# Nanobody designs against the putative N-acetyltransferase YsnE

The target is the putative N-acetyltransferase YsnE from Clavibacter, possibly a single domain of it.

Target sequence: MAPSARHRSSVSTGGAVLRWCVLTVTPESPRQDDVLPLLRQADDFALALYPAENYHALDVGDLERPGVTFLVARVDGRSLGTAAVVDGGDGSAELRRVFVTDAARGLGVGRALLVAAEERARELGAHVMRLETGLPQTAAIAMYERGGYRHVPRFGPYAADPTSVCMERDLREAPGPLPRWILRPALPDDATWMAELRAVVLRPDLERLGRWDPVRVRRRFLDRWAPSARG

Starting nanobody, numbered sequentially along the chain: QVKLEESGGGLVQAGGSLRLSCAASGSTDSLVNAGWFRQAPGKEREFVADILLSDDSTYYADSVKGRFTIYRDNYKNTVYLQMNSLKPEDTAVYYCNAIDTREGKVYWGQGTQVTVSS

Folding the sequences together gives this model.
């Protein structure tokens, strides 16, 4: 799976190099040290919202089975979210295990996972993508609606669960637009990288005003960025 | 809030028919699905039928396919379950429900008894 939106450019202004954050979504094993915690976070989030009997998650073994493609969204190697595409074998696919970390919200990761999953489903020969989500997941439901999913009657194993919401999309329609890369301080450990980005972005204005100091610009950001370290 | 009121249950002989009604009142504009579940004595509540309120798409439990029909009247905010060729194993309390995806809530009626005698 090619990354849904990969943009890299370098701009040199007096020795500083502008670097862009690259979001990739690719097939990966779910059994990785930096992925297993995402699955656990997804479980914890869902179980805070539903009784356990209403939570319909694939476990790690399920995700490793033939016919299942597990996708991981990454920025600079850091895992931010997951999705799984389950081949129905009948011209349909099911989207499962969609999760985005809190630190990565607002960066378009959910939509990137959705677009990548749909492309994978098309590669498998599916013409429809189906999903189920829990009724309390109102933000996820809204995201799917914006992505062109329509509500359908509950299907398959979900019919017995009155809190299940089922939706589908016709994959013969054109792919949705890829999310633009948005560089935001959403990751707990991104402060140093964001300080570099901020230094690059602010440099032209600060030089025009005669206030450019590469060390001070980075220190100001880092001092504000780590509020928990500032007691 | 949404209130659901069922009616139409009763006693009927095997092979007979009944029509259940579920009238919705209150803030119904954001309801997405409505459906029917049933619960026989000593058993868990089980799915019967579901209808999508946007386009009337339906889904049925295998045990009722071909015998039961779910449909609605948009003007009255009412969902119906037409039950034909009734069998003793259809005996249960029937509950309607409706789903509001904007509020993240499921609403239930109080139930109506259907008893099918042999």
């Amino acid at each position: 799976m090619a990354p849904s939106a990969r943009h890299r450019s370098s701009v040199s202004t007096g020795g500083a190099v502008l670097r862009w954050c690259v979001l990739t979504v690719t097939p990966e094993s779910p059994r990785q040290d930096d992925v297993l915690p995402l699955l656990r976070q997804a479980d914890d989030f869902a179980l805070a919202l539903y009784p356990a009997e209403n939570y319909h998650a694939l476990d790690v073994g399920d995700l490793e089975r033939p016919g299942v493609t597990f996708l991981v969204a990454r920025v600079d190697g850091r895992s931010l979210g997951t999705a799984a595409v389950v081949d129905g074998g009948d011209g349909s696919a099911e989207l499962r295990r969609v999760f985005v970390t809190d630190a990565a919200r607002g960066l378009g990761v959910g939509r990137a996972l959705l677009v990548a999953a749909e492309e994978r489903a098309r590669e498998l020969g599916a013409h429809v993508m189906r999903l189920e989500t829990g009724l309390p997941q109102t933000a996820a439901i809204a995201m799917y609606e914006r992505g062109g999913y329509r509500h359908v009657p509950r299907f398959g194993p979900y019919a017995a669960d009155p809190t299940s919401v089922c939706m589908e999309r016709d994959l013969r329609e054109a792919p949705g637009p890829l999310p633009r890369w948005i560089l935001r301080p959403a990751l707990p450990d991104d402060a140093t990288w964001m300080a570099e980005l901020r230094a690059v972005v602010l440099r032209p204005d600060l030089e025009r005003l005669g206030r450019w100091d590469p060390v001070r610009v980075r220190r100001r950001f880092l001092d504000r960025w780590a509020p928990s370290a500032r007691g | 809030q949404v209130k659901l009121e069922e009616s139409g249950g009763g006693l009927v002989q095997a092979g007979g028919s009944l029509r259940l009604s579920c009238a919705a009142s209150g803030s119904t504009d954001s309801l997405v699905n409505a459906g029917w579940f049933r619960q026989a004595p000593g058993k868990e509540r089980e799915f019967v039928a579901d209808i999508l309120l946007s386009d009337d798409s339906t889904y049925y439990a295998d045990s009722v396919k071909g015998r039961f029909t779910i449909y609605r009247d948009n003007y009255k905010n009412t969902v119906y379950l037409q039950m034909n060729s009734l069998k003793p194993e259809d005996t249960a309390v029937y509950y309607c429900n409706a789903i509001d995806t904007r509020e993240g809530k499921v609403y239930w009626g109080q139930g109506t008894q259907v008893t099918v005698s042999s």

All structures and binding effects described here, however plausible, are computed and have not been measured.

## Design 1: Val32Ala

Val32Ala is predicted to be severely damaging relative to the starting nanobody, which remains the incumbent. Val32, in CDR1, rests against the target's His151, whereas the alanine variant has no reliably modelled binding mode. A lone methyl group is probably too short to maintain that contact.

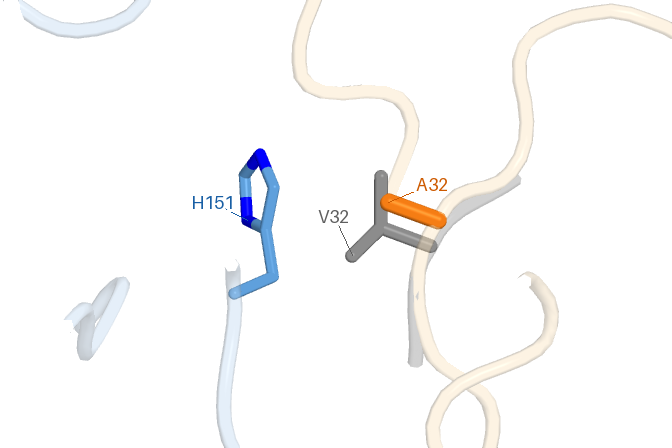
Val32Ala beside the target's His151, with the old side chain in gray, the new one in orange and target residues in blue. Dashes in these pictures mark polar contacts in a single prediction; some don't hold up in repeat predictions, and the text doesn't count them.

## Design 2: Ile99Glu

Ile99Glu comes out far behind in the prediction. The CDR3 isoleucine makes a hydrophobic contact with the target's Leu135, and with glutamate the complex cannot be modelled with confidence. The likely cost is that of stripping water from a carboxylate to place it against a nonpolar side chain.

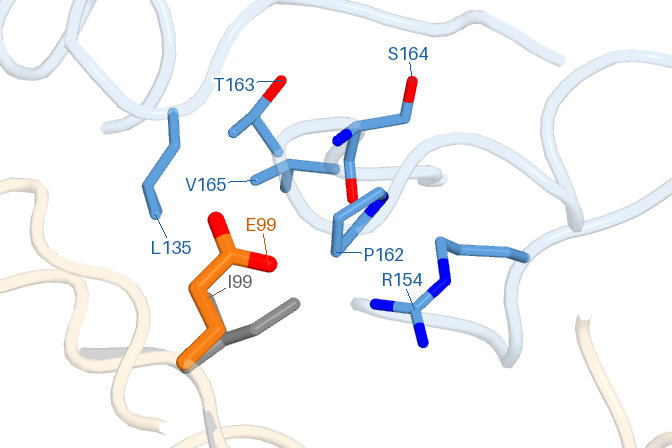
Ile99Glu overlaid on the earlier design's pose, near target residues including Leu135, Arg154 and Pro162.

## Design 3: Leu52Phe + Asp100Arg

Together, Leu52Phe + Asp100Arg are predicted to destabilize the complex greatly. Leu52 in CDR2 lies along the target's His151, Val152 and Pro153, while Asp100 in CDR3 only grazes the target's Leu135. No dependable pose emerges for the variant. The aromatic ring may crowd the target loop, or the charge reversal may disturb CDR3, but the two effects cannot be separated.

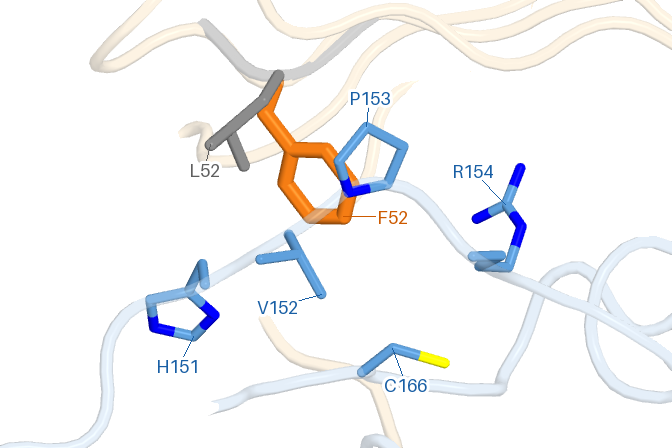
Leu52Phe overlaid on the earlier design's pose, with the target's His151 to Arg154 and Cys166.

## Design 4: Gly104Leu

The prediction puts Gly104Leu well behind the incumbent. This CDR3 glycine skims the target's Leu135, Pro136 and Thr138, and replacing it leaves the binder's placement uncertain. Glycine permits backbone angles that leucine disfavors, so the mutation may change the shape of the loop.

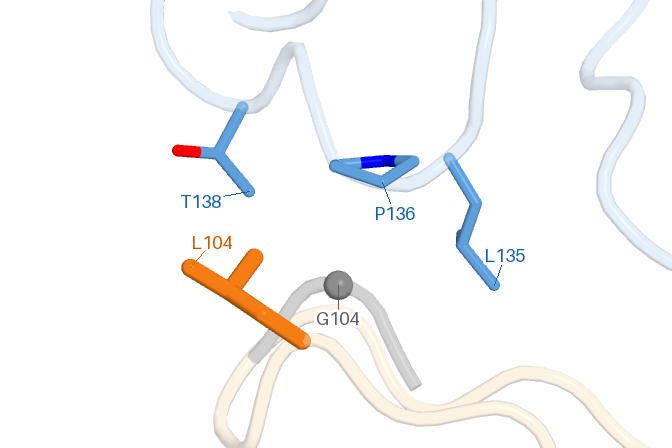
Gly104Leu overlaid on the earlier design's pose, near the target's Leu135, Pro136 and Thr138.

## Design 5: Leu52Val

Leu52Val is predicted to be advantageous and becomes the incumbent. Valine keeps leucine's contacts with the target's His151, Val152 and Pro153. Nearby, the binder's Asn33 gains a hydrogen bond to the backbone of target Val152, while the binder's Tyr59 loses its packing against target Arg154. The shorter side chain may let CDR1 settle closer to the target backbone. That would also fit the poor result with phenylalanine, although it came with a second mutation.

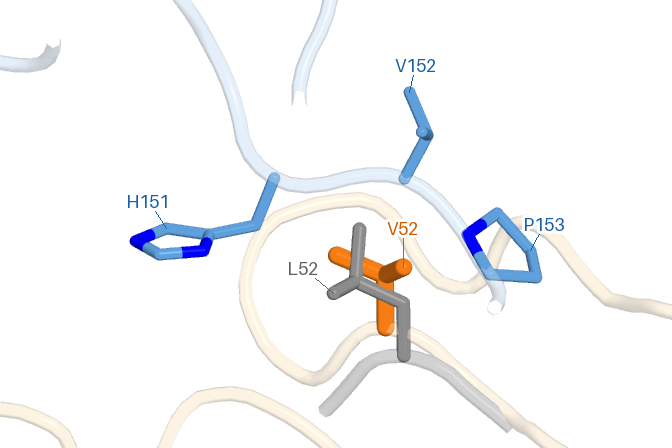
Leu52Val against the target's His151, Val152 and Pro153.

## Design 6: Val32Tyr + Thr58Leu

Val32Tyr + Thr58Leu is predicted to be strongly damaging. Tyr32 retains the contact with target His151, reaches Val165 and hydrogen-bonds to the target backbone at Val152 and Cys166. The binder's Ile99 also picks up target Val165. In CDR2, Leu58 is as marginal to target Pro153 as threonine was.

Against these gains, the binder's Asn33 loses its bond to target Val152, and its Asp50 loses both the contact with target Pro153 and the bond to the Arg154 backbone. The large ring may gain its contacts by displacing its neighbors, though Thr58Leu could share the blame. Neither mutation is kept.

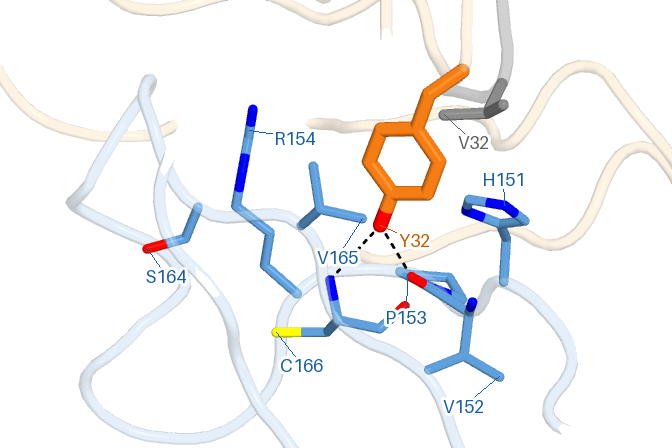
Val32Tyr among target residues including His151, Val152, Val165 and Cys166.

## Design 7: Arg102Leu + Val106Lys

With Arg102Leu + Val106Lys, the design falls far behind in the prediction and has no trustworthy pose. Both CDR3 positions are peripheral in the incumbent: Arg102 brushes the target's Thr138, and Val106 brushes its Leu135, Pro162 and Thr163. Lysine may be unwelcome beside that mostly nonpolar patch, but such light contacts do not explain so large a loss.

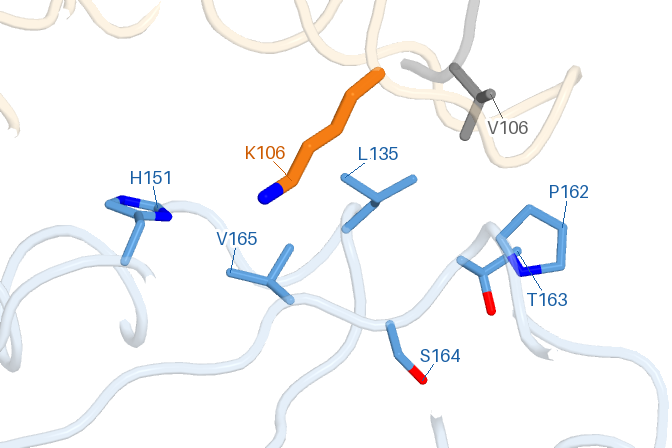
Val106Lys near target residues including Leu135, Pro162 and Thr163.

## Design 8: Asp50Arg + Tyr59Phe

Asp50Arg + Tyr59Phe is predicted to destabilize the complex severely. Asp50 in CDR2 forms a salt bridge with the target's Arg154, hydrogen-bonds to its backbone and touches Pro153. The binder's Tyr59 lies against target Pro153 and Ala159. The variant yields no convincing binding mode. Replacing an ion pair with two facing positive charges is a likelier cause than removing a hydroxyl, although neither change is tested alone.

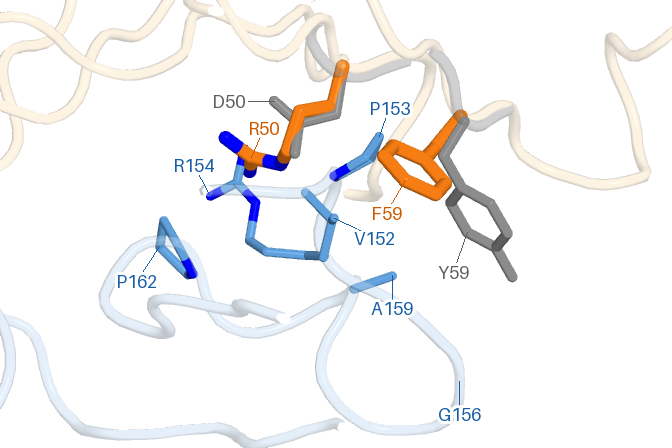
Asp50Arg + Tyr59Phe overlaid on the earlier design's pose, with target residues including Pro153, Arg154 and Ala159.

## Design 9: Asn97Arg + Asp100Asn

The pair Asn97Arg + Asp100Asn is predicted to be highly damaging. In CDR3, Asn97 lies at the fringe of the target's Arg154 and Pro162, and Asp100 at the fringe of its Leu135. After mutation, the binder can no longer be placed reliably. Both changes add net positive charge, and Arg97 may be repelled by target Arg154. Asp100 is also replaced in Design 3, so it might support the loop, but neither design isolates it.

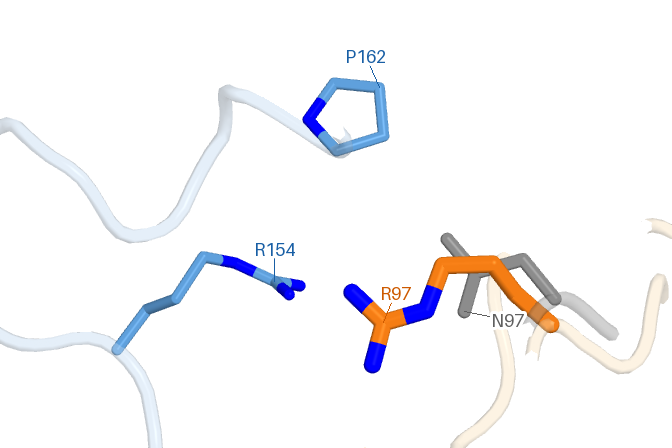
Asn97Arg near the target's Arg154 and Pro162.

## Design 10: Asn33Tyr + Tyr59Val

Asn33Tyr + Tyr59Val comes out ahead in the prediction, and both mutations join Leu52Val in the incumbent. Tyr33 preserves the hydrogen bond to the backbone of target Val152, adds one to the Cys166 backbone and presses against Arg154 and Val165. Val59 keeps the contact with target Pro153 but gives up Ala159.

Elsewhere, the binder's Phe47 meets target Ala160, and its Ile99 and Val106 meet target Pro162. The binder's Asp50 loses target Pro153 and the Arg154 backbone bond, as in Design 6, so those losses alone probably do not explain that setback. Tyrosine seems to reach the Val152 and Cys166 backbone more comfortably from position 33 than from 32, though the gain belongs to the pair.

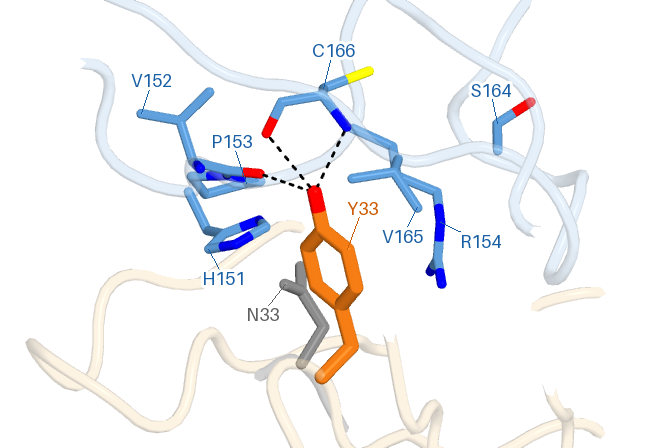
Asn33Tyr among target residues including Val152, Arg154, Val165 and Cys166.

## Design 11: Ile99Val

Ile99Val is predicted to stabilize the complex and is carried forward. Valine still touches the target's Leu135 but no longer reaches Pro162. Losing a contact does not itself explain the gain; the smaller side chain may simply fit with less strain. Taken with the glutamate result, this suggests that position 99 suits a compact nonpolar residue.

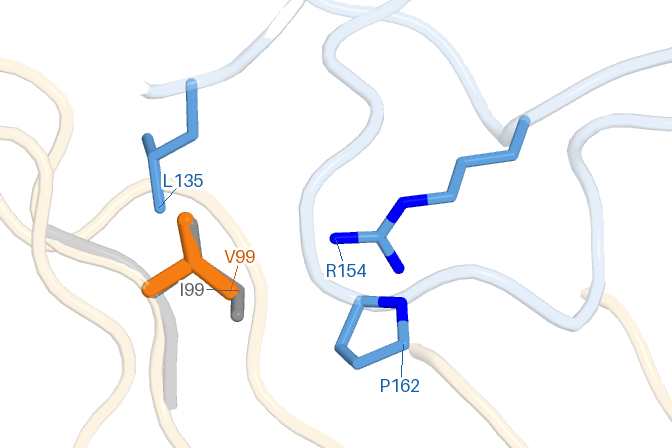
Ile99Val with the target's Leu135, Arg154 and Pro162.

## Design 12: Val106Trp

Val106Trp comes out behind the incumbent in the prediction. Valine sits against the target's Pro162, whereas tryptophan leaves it for Leu135 and Thr163, and the binder's Thr101 gains a contact with target His151. The extra contacts apparently fail to make up for the fit at Pro162. Tryptophan here and lysine in the paired Design 7 both suggest that a small hydrophobic residue is preferable.

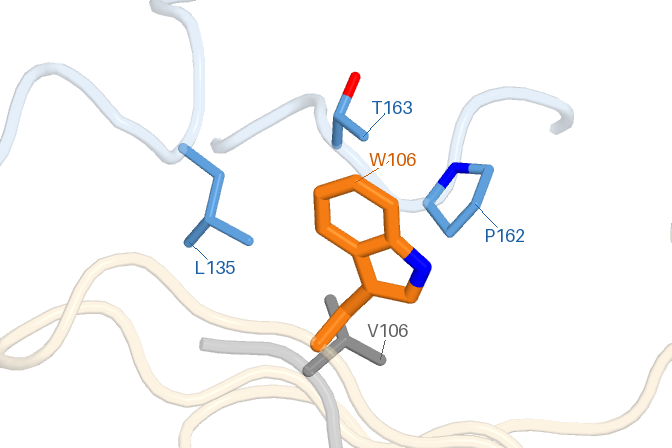
Val106Trp with the target's Leu135, Pro162 and Thr163.

## Design 13: Arg102Gly + Gly104Leu

A large destabilization is predicted for Arg102Gly + Gly104Leu. Position 102 loses its faint contact with the target's Thr138, while Leu104 now leans on that threonine, which glycine only skimmed. The binder's Phe47 parts from target Ala160, and its Thr101 from target Val165, suggesting a wider shift in how it sits. Gly104Leu is also damaging alone in Design 4, so it is the main suspect, and moving the glycine to position 102 does not compensate.

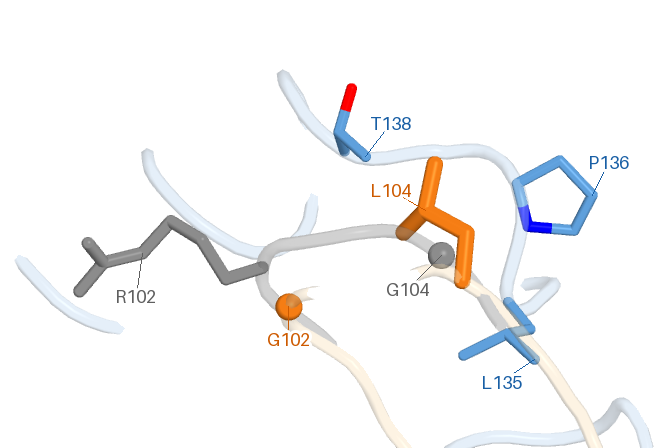
Arg102Gly + Gly104Leu near the target's Leu135, Pro136 and Thr138.

## Design 14: Tyr33Trp

Tyr33Trp is predicted to be damaging, and tyrosine stays. Tryptophan still lies against the target's Arg154 and Val165, but the hydrogen bonds to the Val152 and Cys166 backbone disappear. An aromatic ring therefore seems insufficient here. The tyrosine hydroxyl can both donate and accept hydrogen bonds, which the indole NH cannot match.

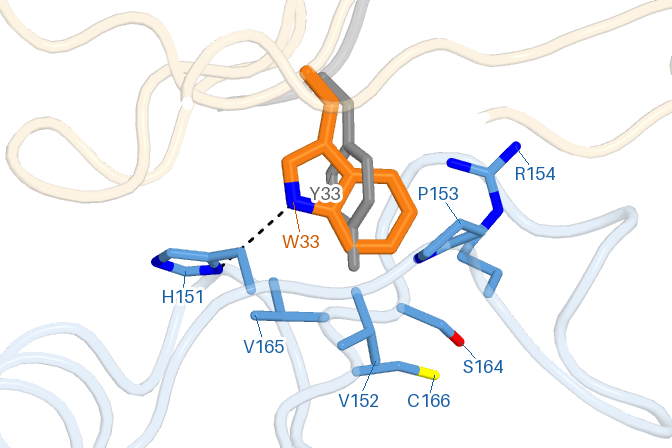
Tyr33Trp among target residues including Val152, Arg154, Val165 and Cys166.

## Design 15: Ser54Ile

Ser54Ile is predicted to be tolerated, with essentially no change, and the incumbent stands. The CDR2 serine only grazes the target's His151, and isoleucine makes no persistent contact with the target. The added hydrophobic surface apparently finds nothing to bind.

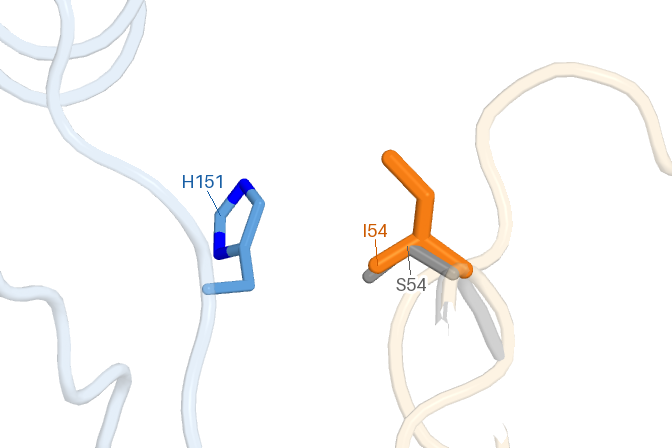
Ser54Ile near the target's His151.

## The best design and what the predictions favor

The best design carries Asn33Tyr + Leu52Val + Tyr59Val + Ile99Val. It comes out far ahead of the starting nanobody in the prediction, and its interface is modelled with confidence.

Best sequence: QVKLEESGGGLVQAGGSLRLSCAASGSTDSLVYAGWFRQAPGKEREFVADIVLSDDSTVYADSVKGRFTIYRDNYKNTVYLQMNSLKPEDTAVYYCNAVDTREGKVYWGQGTQVTVSS

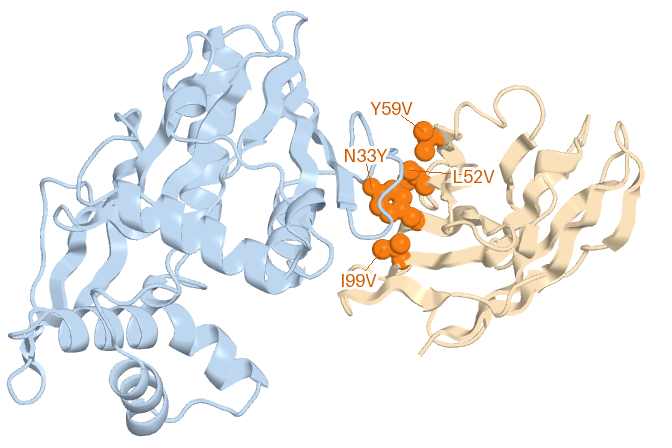
The whole final complex, with the target in pale blue, the binder in pale orange and the side chains that differ from the start as orange spheres.

The predictions favor a tyrosine at binder position 33, with its ring against target Arg154 and Val165 and hydrogen bonds to the Val152 and Cys166 backbone. They also favor keeping the acidic Asp50 opposite target Arg154. The binder's Asp55 forms another salt bridge, with target Arg150, though its contribution is untested.

Around these polar interactions, compact nonpolar side chains fare best. The binder's Val32 and Val52 cover the target's His151 to Pro153 stretch, where Ser57 and Val59 also touch Pro153. Its Val99 meets target Leu135, and its Val106 meets target Pro162. Among the positions never varied, the binder's Thr101 contacts target Leu135, Ile141 and Val165, and the framework aromatics Phe37, Phe47 and Trp108 cover target Ala160 and Pro162.

The predictions argue against shrinking binder position 32 to alanine, placing a carboxylate at 99, tryptophan at 33 or 106, and leucine in place of Gly104. Paired mutations also caution, less firmly, against aromatic bulk at 32 or 52 and positive charge near target Arg154. On this surface, a close fit appears to matter more than additional contacts.